# A minibinder against cytochrome P450 2U1-like from Haliotis rubra

The target is a cytochrome P450 2U1-like protein from Haliotis rubra.

Target sequence: MQGFSSRLSLENNGVENLVSVIVDLFGAGTVTTATIILWTLVYLLHNPDVQEKCFQEIKENIGQSRLPSMKDKINVPYVEATIMEVLRRADIVPTSLPHTVPHDVQFRGYTFPKGVPVIVMLDSVLQDPDVWGDPDNFRPDRFLDDTGKIVKKEEFIPFSLGRRVCLGESMARMELFLFLTTMIQRFKFVPVDGQMPSLDAIIGLTYSPKPFLVKAIPRM

Starting binder: DSDEEEKLEEAAAEYLEATAKLQEEEETGEVSEESVRAWMKAMFRWLKAATGENTFKLEFEPAQ

Structure prediction before any mutation:
């Protein structure tokens, strides 16, 4: 009668904890979300200063005695900016998964009819040097203002398609927040024997990392 | 492919169980290092099942 499955069914607040994130991963986008998590590890290995800054922000604003939740997101803007920079830089899906809109939507002079699948060309927007200046650099600070708060970038789509955003990417960002924050809260990730992973991608339906090694060192 | 789907389902179930254990410990006031390590291992096994068995290798070191 009592078991992990029955406890997991009782955790039903959807967007605020790891159980609801894992249930959503079984639904759609599993390979895409998993690939983004792997790229996050690659970029953290290449940018130990970014990883350490994320850790200090987590330690100061969440602590280490409880798991992060989505309520913590507002208090860790550098972690959020790091997630945004991974999504921007990794270019994991050159087109988004198809989405539908709940109403007719106007975007850049086009009408997207209700119920019609929409595919977003993410790489053409996320890597444009006229928009970003230095698109090849991995620097989360590009998403923060002088006060350390998130700066909304119009070109960081998909959230600009009216009042209903593409839910698949929004779910992936929530999943990345919970995974990244928990991983860094508990572990420091470093290269194995100084072996840095490649930043080059294996090209297929997604752009995925080449095989790599990673070491996890407890922070407590 | 049906073998790969079964492996993914098994890895996801282990990850869900490890996550529930962490949440149970949080509710009682103390999250153990053993449960966090088990959770991380289960998550990385799921990552391998979802992206391919040879995508990465994770090594854990003991705390001091």
């Amino acid at each position: 009668m009592q078991g992990f499955s029955s406890r997991l069914s009782l955790e039903n607040n959807g967007v605020e904890n790891l159980v609801s994130v894992i249930v959503d991963l079984f639904g759609a986008g599993t390979v895409t979300t998993a690939t983004i998590i792997l790229w996050t590890l690659v970029y953290l290995l290449h940018n130990p200063d970014v990883q350490e800054k994320c850790f200090q922000e987590i330690k100061e604003n969440i602590g280490q005695s409880r798991l992060p939740s989505m309520k913590d997101k507002i208090n860790v803007p550098y972690v959020e900016a790091t997630i945004m920079e991974v999504l921007r830089r990794a270019d994991i899906v050159p087109t988004s998964l198809p989405h539908t809109v709940p109403h007719d939507v106007q975007f850049r002079g086009y009408t997207f009819p209700k119920g019609v699948p929409v595919i977003v060309m993410l790489d053409s927007v996320l890597q444009d040097p006229d928009v970003w200046g230095d698109p090849d650099n991995f620097r989360p600070d590009r998403f923060l203002d002088d006060t350390g708060k998130i700066v909304k970038k119009e070109e960081f789509i998909p959230f600009s398609l009216g009042r209903r955003v593409c839910l698949g990417e929004s779910m992936a960002r929530m999943e990345l927040f919970l995974f990244l924050t928990t991983m860094i809260q508990r572990f420091k990730f470093v290269p194995v024997d100084g072996q840095m992973p490649s930043l080059d991608a294996i090209i297929g339906l997604t752009y995925s990392p080449k095989p790599f090694l990673v070491k996890a060192i407890p922070r407590m | 492919d049906s073998d790969e789907e079964e492996k993914l389902e098994e890895a996801a179930a282990e990850y869900l169980e490890a996550t529930a254990k962490l949440q149970e410990e949080e509710e009682t006031g103390e999250v153990s290092e053993e449960s966090v390590r088990a959770w991380m291992k289960a998550m990385f096994r799921w990552l391998k099942a979802a992206t391919g068995e040879n995508t990465f290798k994770l090594e854990f070191e003991p705390a001091q």

All structures and binding outcomes here are computed predictions, and none has been measured in an experiment.

## The two helices and their connecting loop

The first design, E24W+E27D, leaves predicted binding essentially unchanged, so the starting binder remains the incumbent. Both positions lie on helix 1, and neither holds a steady target contact before or after. Even a large tryptophan apparently adds nothing without a surface to rest on.

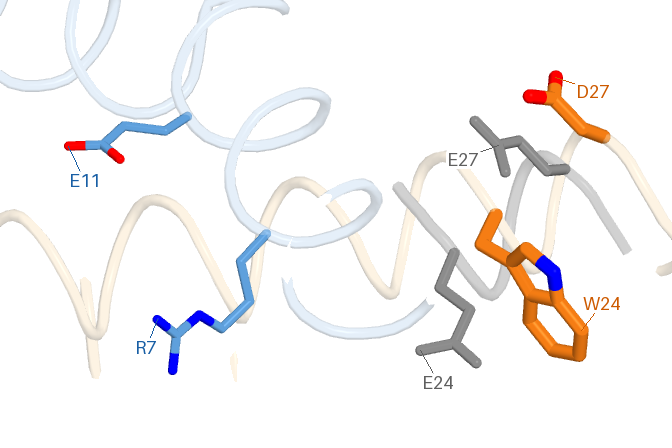
E24W+E27D with target R7 and E11, showing old side chains in gray, new ones in orange and target residues in blue. Dashes in these pictures mark polar contacts in a single prediction; a bond that most other predictions lack is treated as absent in the text.

K21V+M40Y is predicted to weaken binding and is dropped. Binder K21, on helix 1, has no lasting partner, whereas M40, on helix 2, lies against target M183 and F187. A rigid tyrosine may fit poorly where methionine can flex, but this design cannot be placed reliably on the target, so the cause is uncertain.

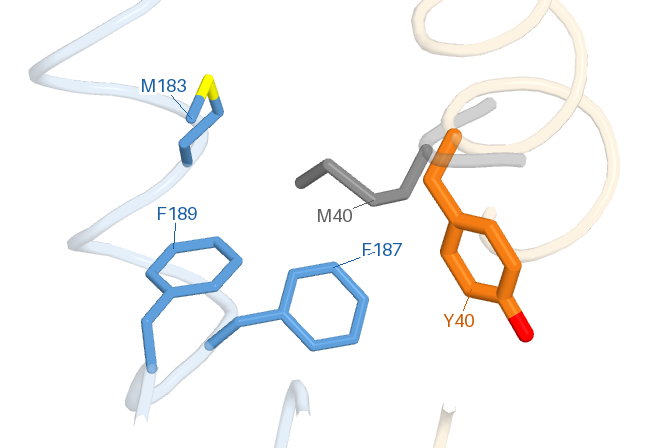
M40Y with target M183, F187 and F189.

With V31I, computed binding goes up, and this design becomes the incumbent. In the loop between the helices, valine only grazes target R186, while isoleucine packs against R66, L67 and R186. The extra carbon probably helps it reach the leucine and the aliphatic stems of the arginines. Elsewhere, binder L8, W39 and W46 gain contacts with target T30, M183 and F179, respectively.

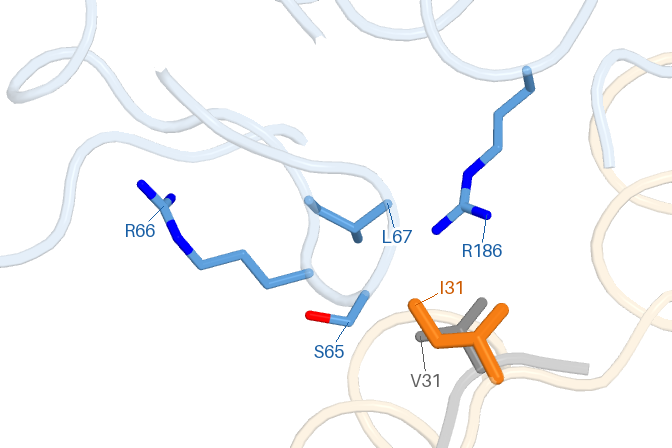
V31I with target S65, R66, L67 and R186.

## The strand

F60L is predicted to strengthen binding greatly and is carried forward. At the end of the binder's strand, either side chain meets target F187 and A216, so the partners alone do not explain the gain. The smaller leucine may simply sit more comfortably there. Binder M43 also picks up target I37, while binder L58 loses its packing against target V214.

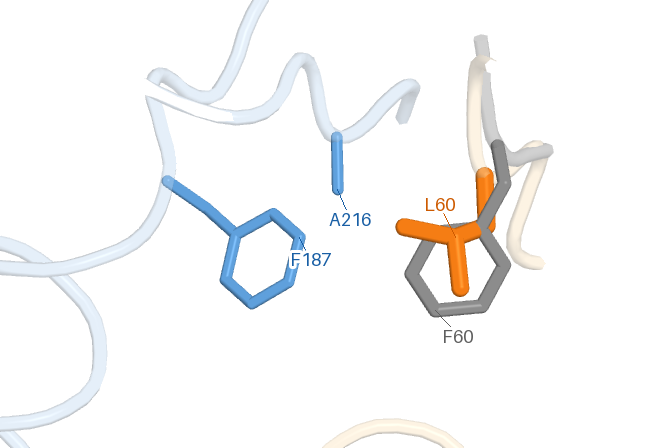
F60L with target F187 and A216.

## The helical face and its rim

A12T+E26N comes out ahead in the prediction, and both helix 1 substitutions join the incumbent. Threonine keeps the alanine's contacts with target L25 and F26. Asparagine, like the glutamate, rests against target R66 and L67 and hydrogen bonds to the L67 backbone. These unchanged contacts neither explain the improvement nor say which substitution supplies it.

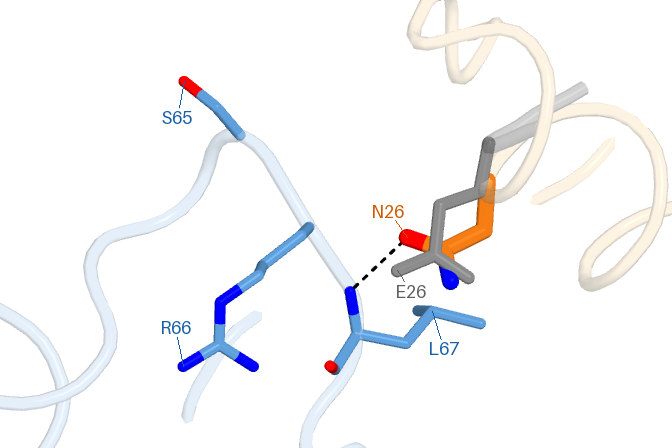
E26N with target S65, R66 and L67.

Predicted binding holds level with I31L+K57H, and the incumbent stays. In the loop, leucine retains target R66 and L67 but lets go of R186, suggesting that this last contact is dispensable. On the strand, histidine preserves the lysine's packing against target L213 and its hydrogen bonds to F212 and V214. Those bonds join backbone to backbone, which probably explains the tolerance.

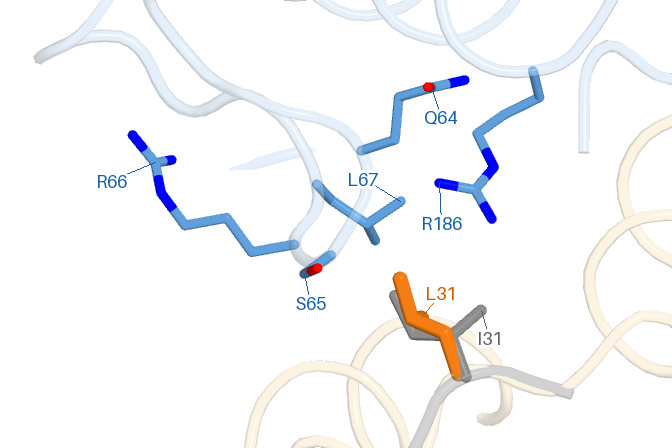
I31L with target R66, L67 and R186.

I31Y+A50L is predicted to impair binding and is set aside. Tyrosine keeps target R66 and L67 but trades R186 for S65 and Q185, hydrogen bonding to the latter. On helix 2, binder A50 only brushes target T30, V31 and A34, whereas L50 packs against T30 and A34. Meanwhile binder W46 loses target A34 and I37, and binder L8 loses target T30. The leucine may crowd the tryptophan one turn away, though the tyrosine could equally be responsible.

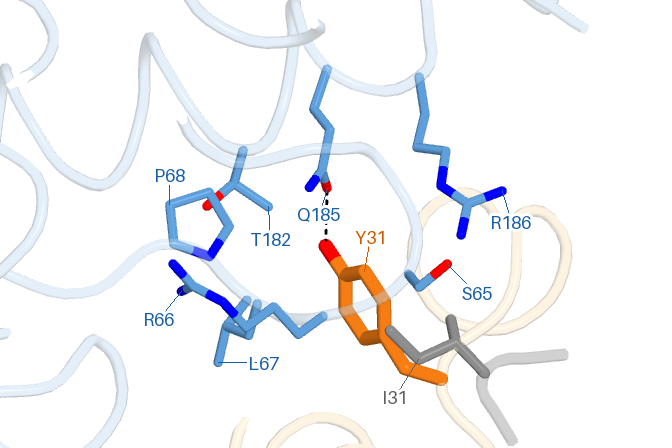
I31Y with target S65, R66, L67, Q185 and R186.

Computed binding goes down with R37I, so helix 2 keeps its arginine. A marginal contact with target P218 gives way to an equally faint one with F187, and binder L8 slips off target T30. These small differences offer no clear explanation.

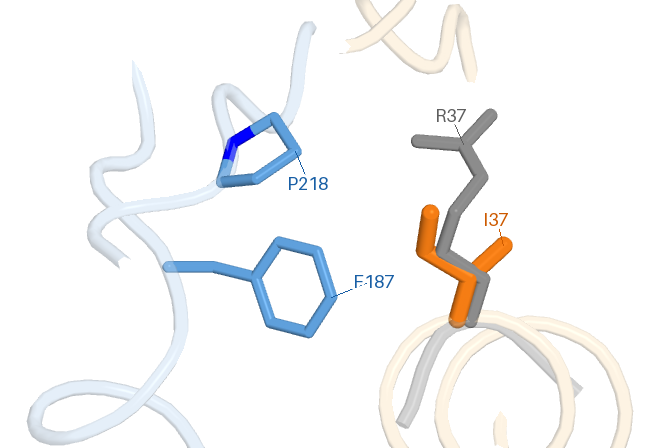
R37I with target F187 and P218.

L8D comes out behind the incumbent in the prediction and is discarded. Near the start of helix 1, leucine lies against target T30, but aspartate finds no steady partner, and binder W46 loses target I37. A short, charged side chain presumably cannot replace the leucine's nonpolar surface.

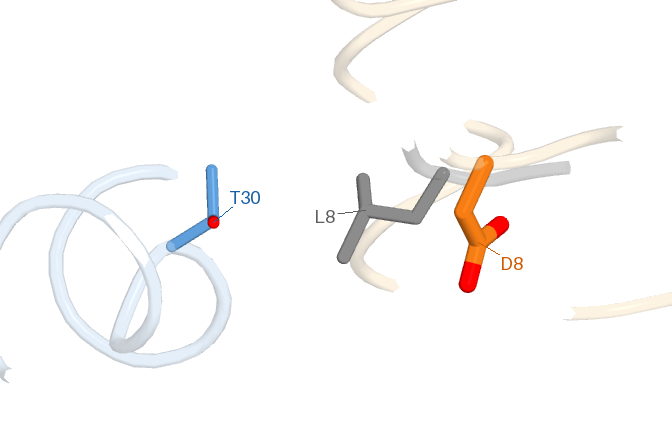
L8D with target T30.

Q23E makes no appreciable difference to computed binding and is not retained. On helix 1, glutamate keeps the glutamine's contact with target V19 and adds L67. Neither hydrophobic side chain complements a negative charge, which may be why the added contact brings no benefit.

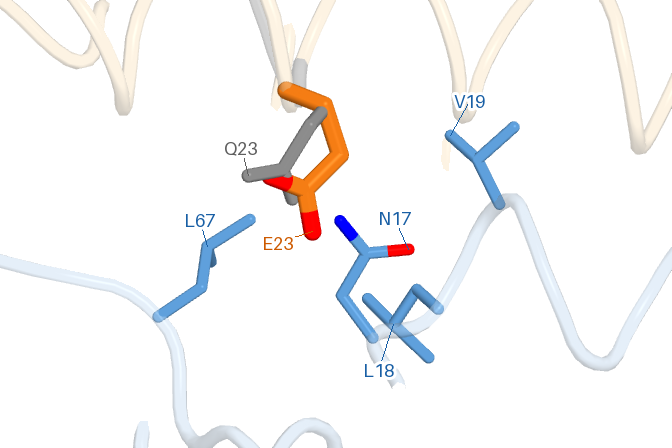
Q23E with target N17, L18, V19 and L67.

With L16R, predicted binding is about the same, and the incumbent keeps leucine. This helix 1 position exchanges target I22 for V19 and V23. Arginine's long stem can plausibly supply comparable packing while its charged tip stays in solvent.

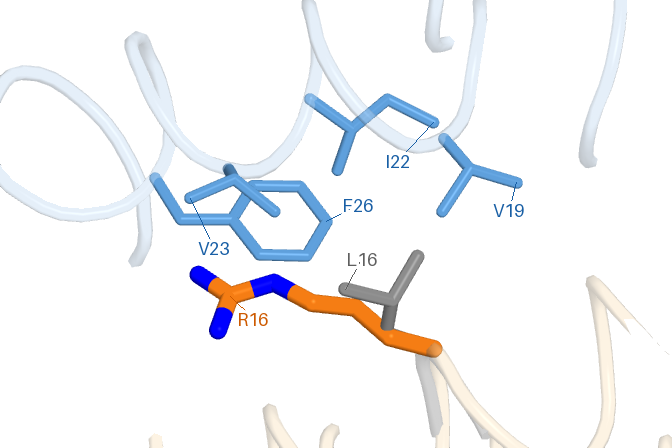
L16R with target V19, I22, V23 and F26.

## Across the helices, loops and strand

For W46E+E61F, predicted binding is far weaker, and the pair is rejected. From helix 2, binder W46 spans target L25, T30, A34, I37 and F179, whereas glutamate reaches only F26. Just past the strand, phenylalanine at 61 keeps the backbone hydrogen bond to target A216 and packing against K215, but loses I217 and the salt bridge to K215. Binder L8 also leaves target T30. Replacing a broad ring with a charge on a largely nonpolar patch seems the likeliest cost, although the design does not separate the substitutions.

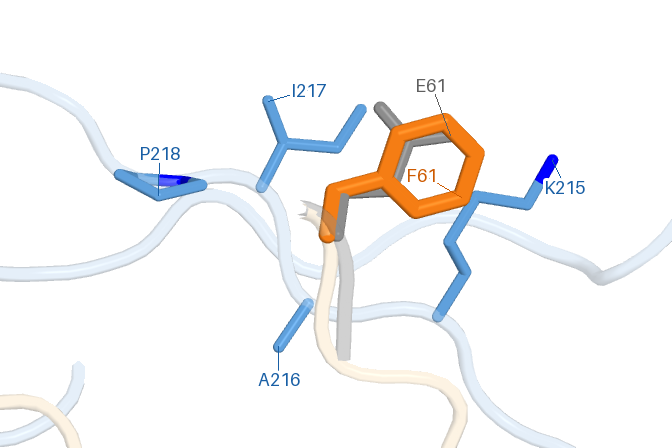
E61F with target K215, A216, I217 and P218.

I31R+L60F sends computed binding sharply down, leaving the incumbent in place. Arginine gives up the loop's packing against target R66, L67 and R186, hydrogen bonds to the S65 backbone and brings its positive charge close to that of R186. Phenylalanine at 60 still meets target F187 and A216, but undoes the earlier large gain. Binder E33 gains a salt bridge to target R186 and binder W46 reaches target T33, while binder V36, M40 and F44 lose target F187, F189 and L41, respectively. The reversal probably accounts for much of the drop, and charge repulsion may add to it.

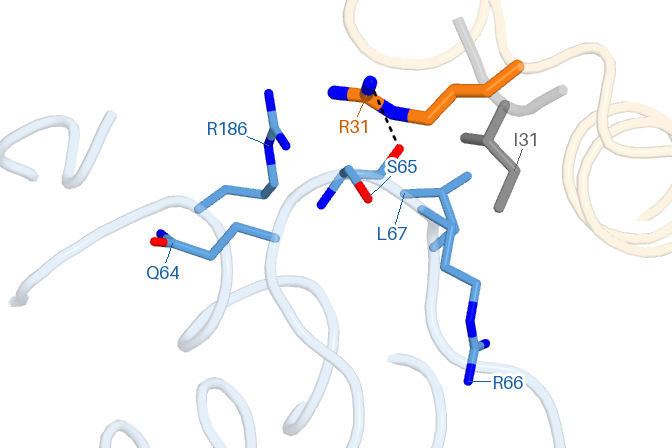
I31R with target S65, R66, L67 and R186, the old binder superimposed on the new pose.

T19V+F56V roughly ties with the incumbent in the prediction and is not adopted. On helix 1, threonine contacts target L18, V19 and I22, while valine holds none steadily. On the strand, valine keeps the phenylalanine's partners, target L38 and F212. Binder F44 exchanges target M183 for V214, and binder W46 loses target I37. An aromatic ring seems optional at 56, unless the two substitutions offset each other.

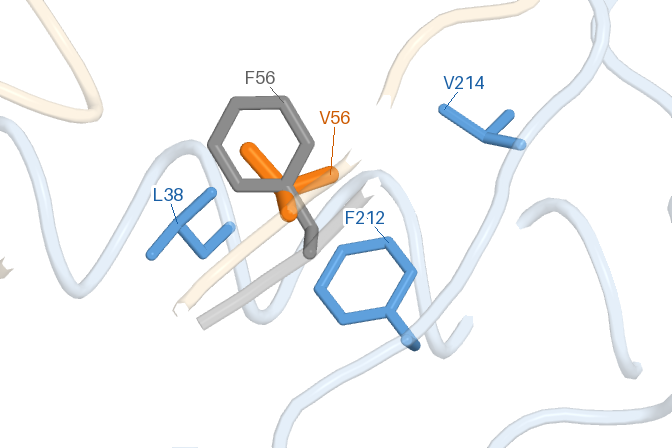
F56V with target L38, F212 and V214.

K57M+L60K is predicted to weaken binding, and neither substitution is kept. Position 57 leaves target F212, L213 and its old alignment to pack against V192 and K215 and pair with the backbone of V214 and A216. These are the partners of binder E59 in the incumbent, so the strand appears to slip by two residues. Lysine at 60 loses target F187 and A216 and finds no steady replacement, and binder F44 moves from target L41 and M183 to A216. The cost of burying a charge at 60 could drive the slip, but that substitution is not tested alone.

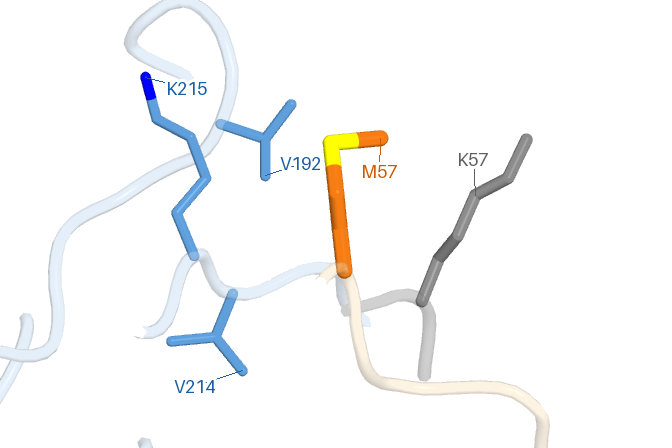
K57M with target V192, V214 and K215, the old binder superimposed on the new pose.

L58Y+E61I is predicted to improve binding and becomes the incumbent. On the strand, leucine only skims target V214 and A216, and tyrosine just V214. Isoleucine at 61 forfeits the salt bridge to target K215 but keeps the backbone bond to A216, and its packing extends from K215 and I217 to include A216 and P218. Binder F56 gains target V214, binder F44 trades target L41 and M183 for A216, and binder L60 loses target A216. Broader nonpolar packing at 61 is a plausible cause, but the credit belongs to the pair.

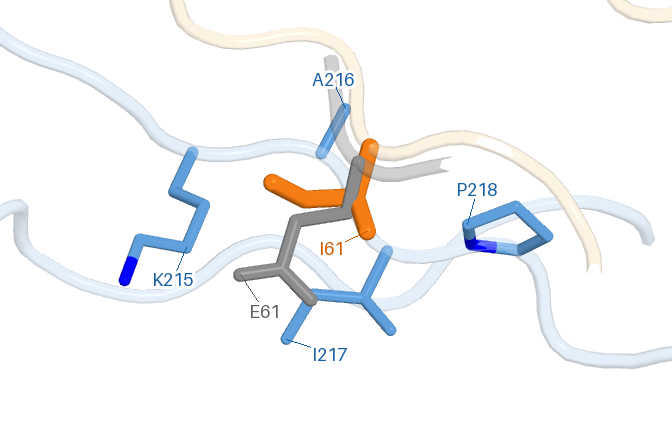
E61I with target K215, A216, I217 and P218.

## The whole interface

The best design overall carries A12T+E26N+V31I+L58Y+F60L+E61I. Its predicted binding is far stronger than the starting binder's, and its interface is modelled with confidence.

Final binder: DSDEEEKLEEATAEYLEATAKLQEENETGEISEESVRAWMKAMFRWLKAATGENTFKYELIPAQ

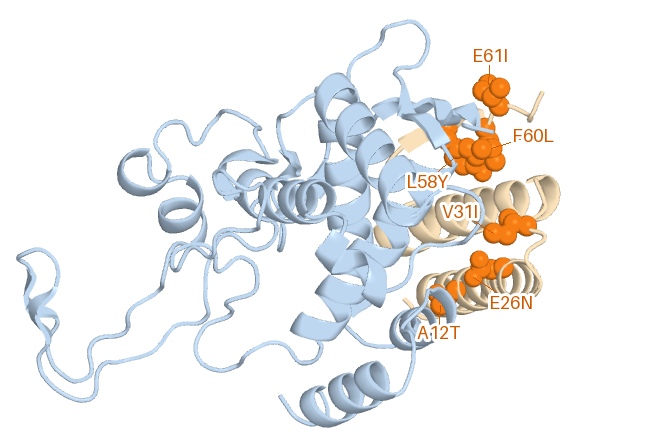
The final complex, with the target pale blue, the binder pale orange and side chains that differ from the start as orange spheres.

The predictions favor a largely hydrophobic helical face beside a strand that pairs with the backbone of target F212, V214 and A216. On the helices, they favor keeping binder W46 across the patch around target A34, I37 and F179, binder L8 against target T30, and probably the flexible M40 against target M183 and F187. Binder T12 and N26 are favored as a pair.

A medium-sized aliphatic side chain suits binder position 31, against target R66 and L67. The clearest predicted preference is for leucine over phenylalanine at binder 60, against target F187, and nearby Y58 and I61 help together. Binder positions 16, 23, 24 and 27 tolerate the alternatives tried.

The predictions disfavor aspartate at binder 8 and isoleucine at 37. On the less direct evidence of paired substitutions, they also argue against charge at 31, 46 or 60 and against added bulk at 31, 40 or 50.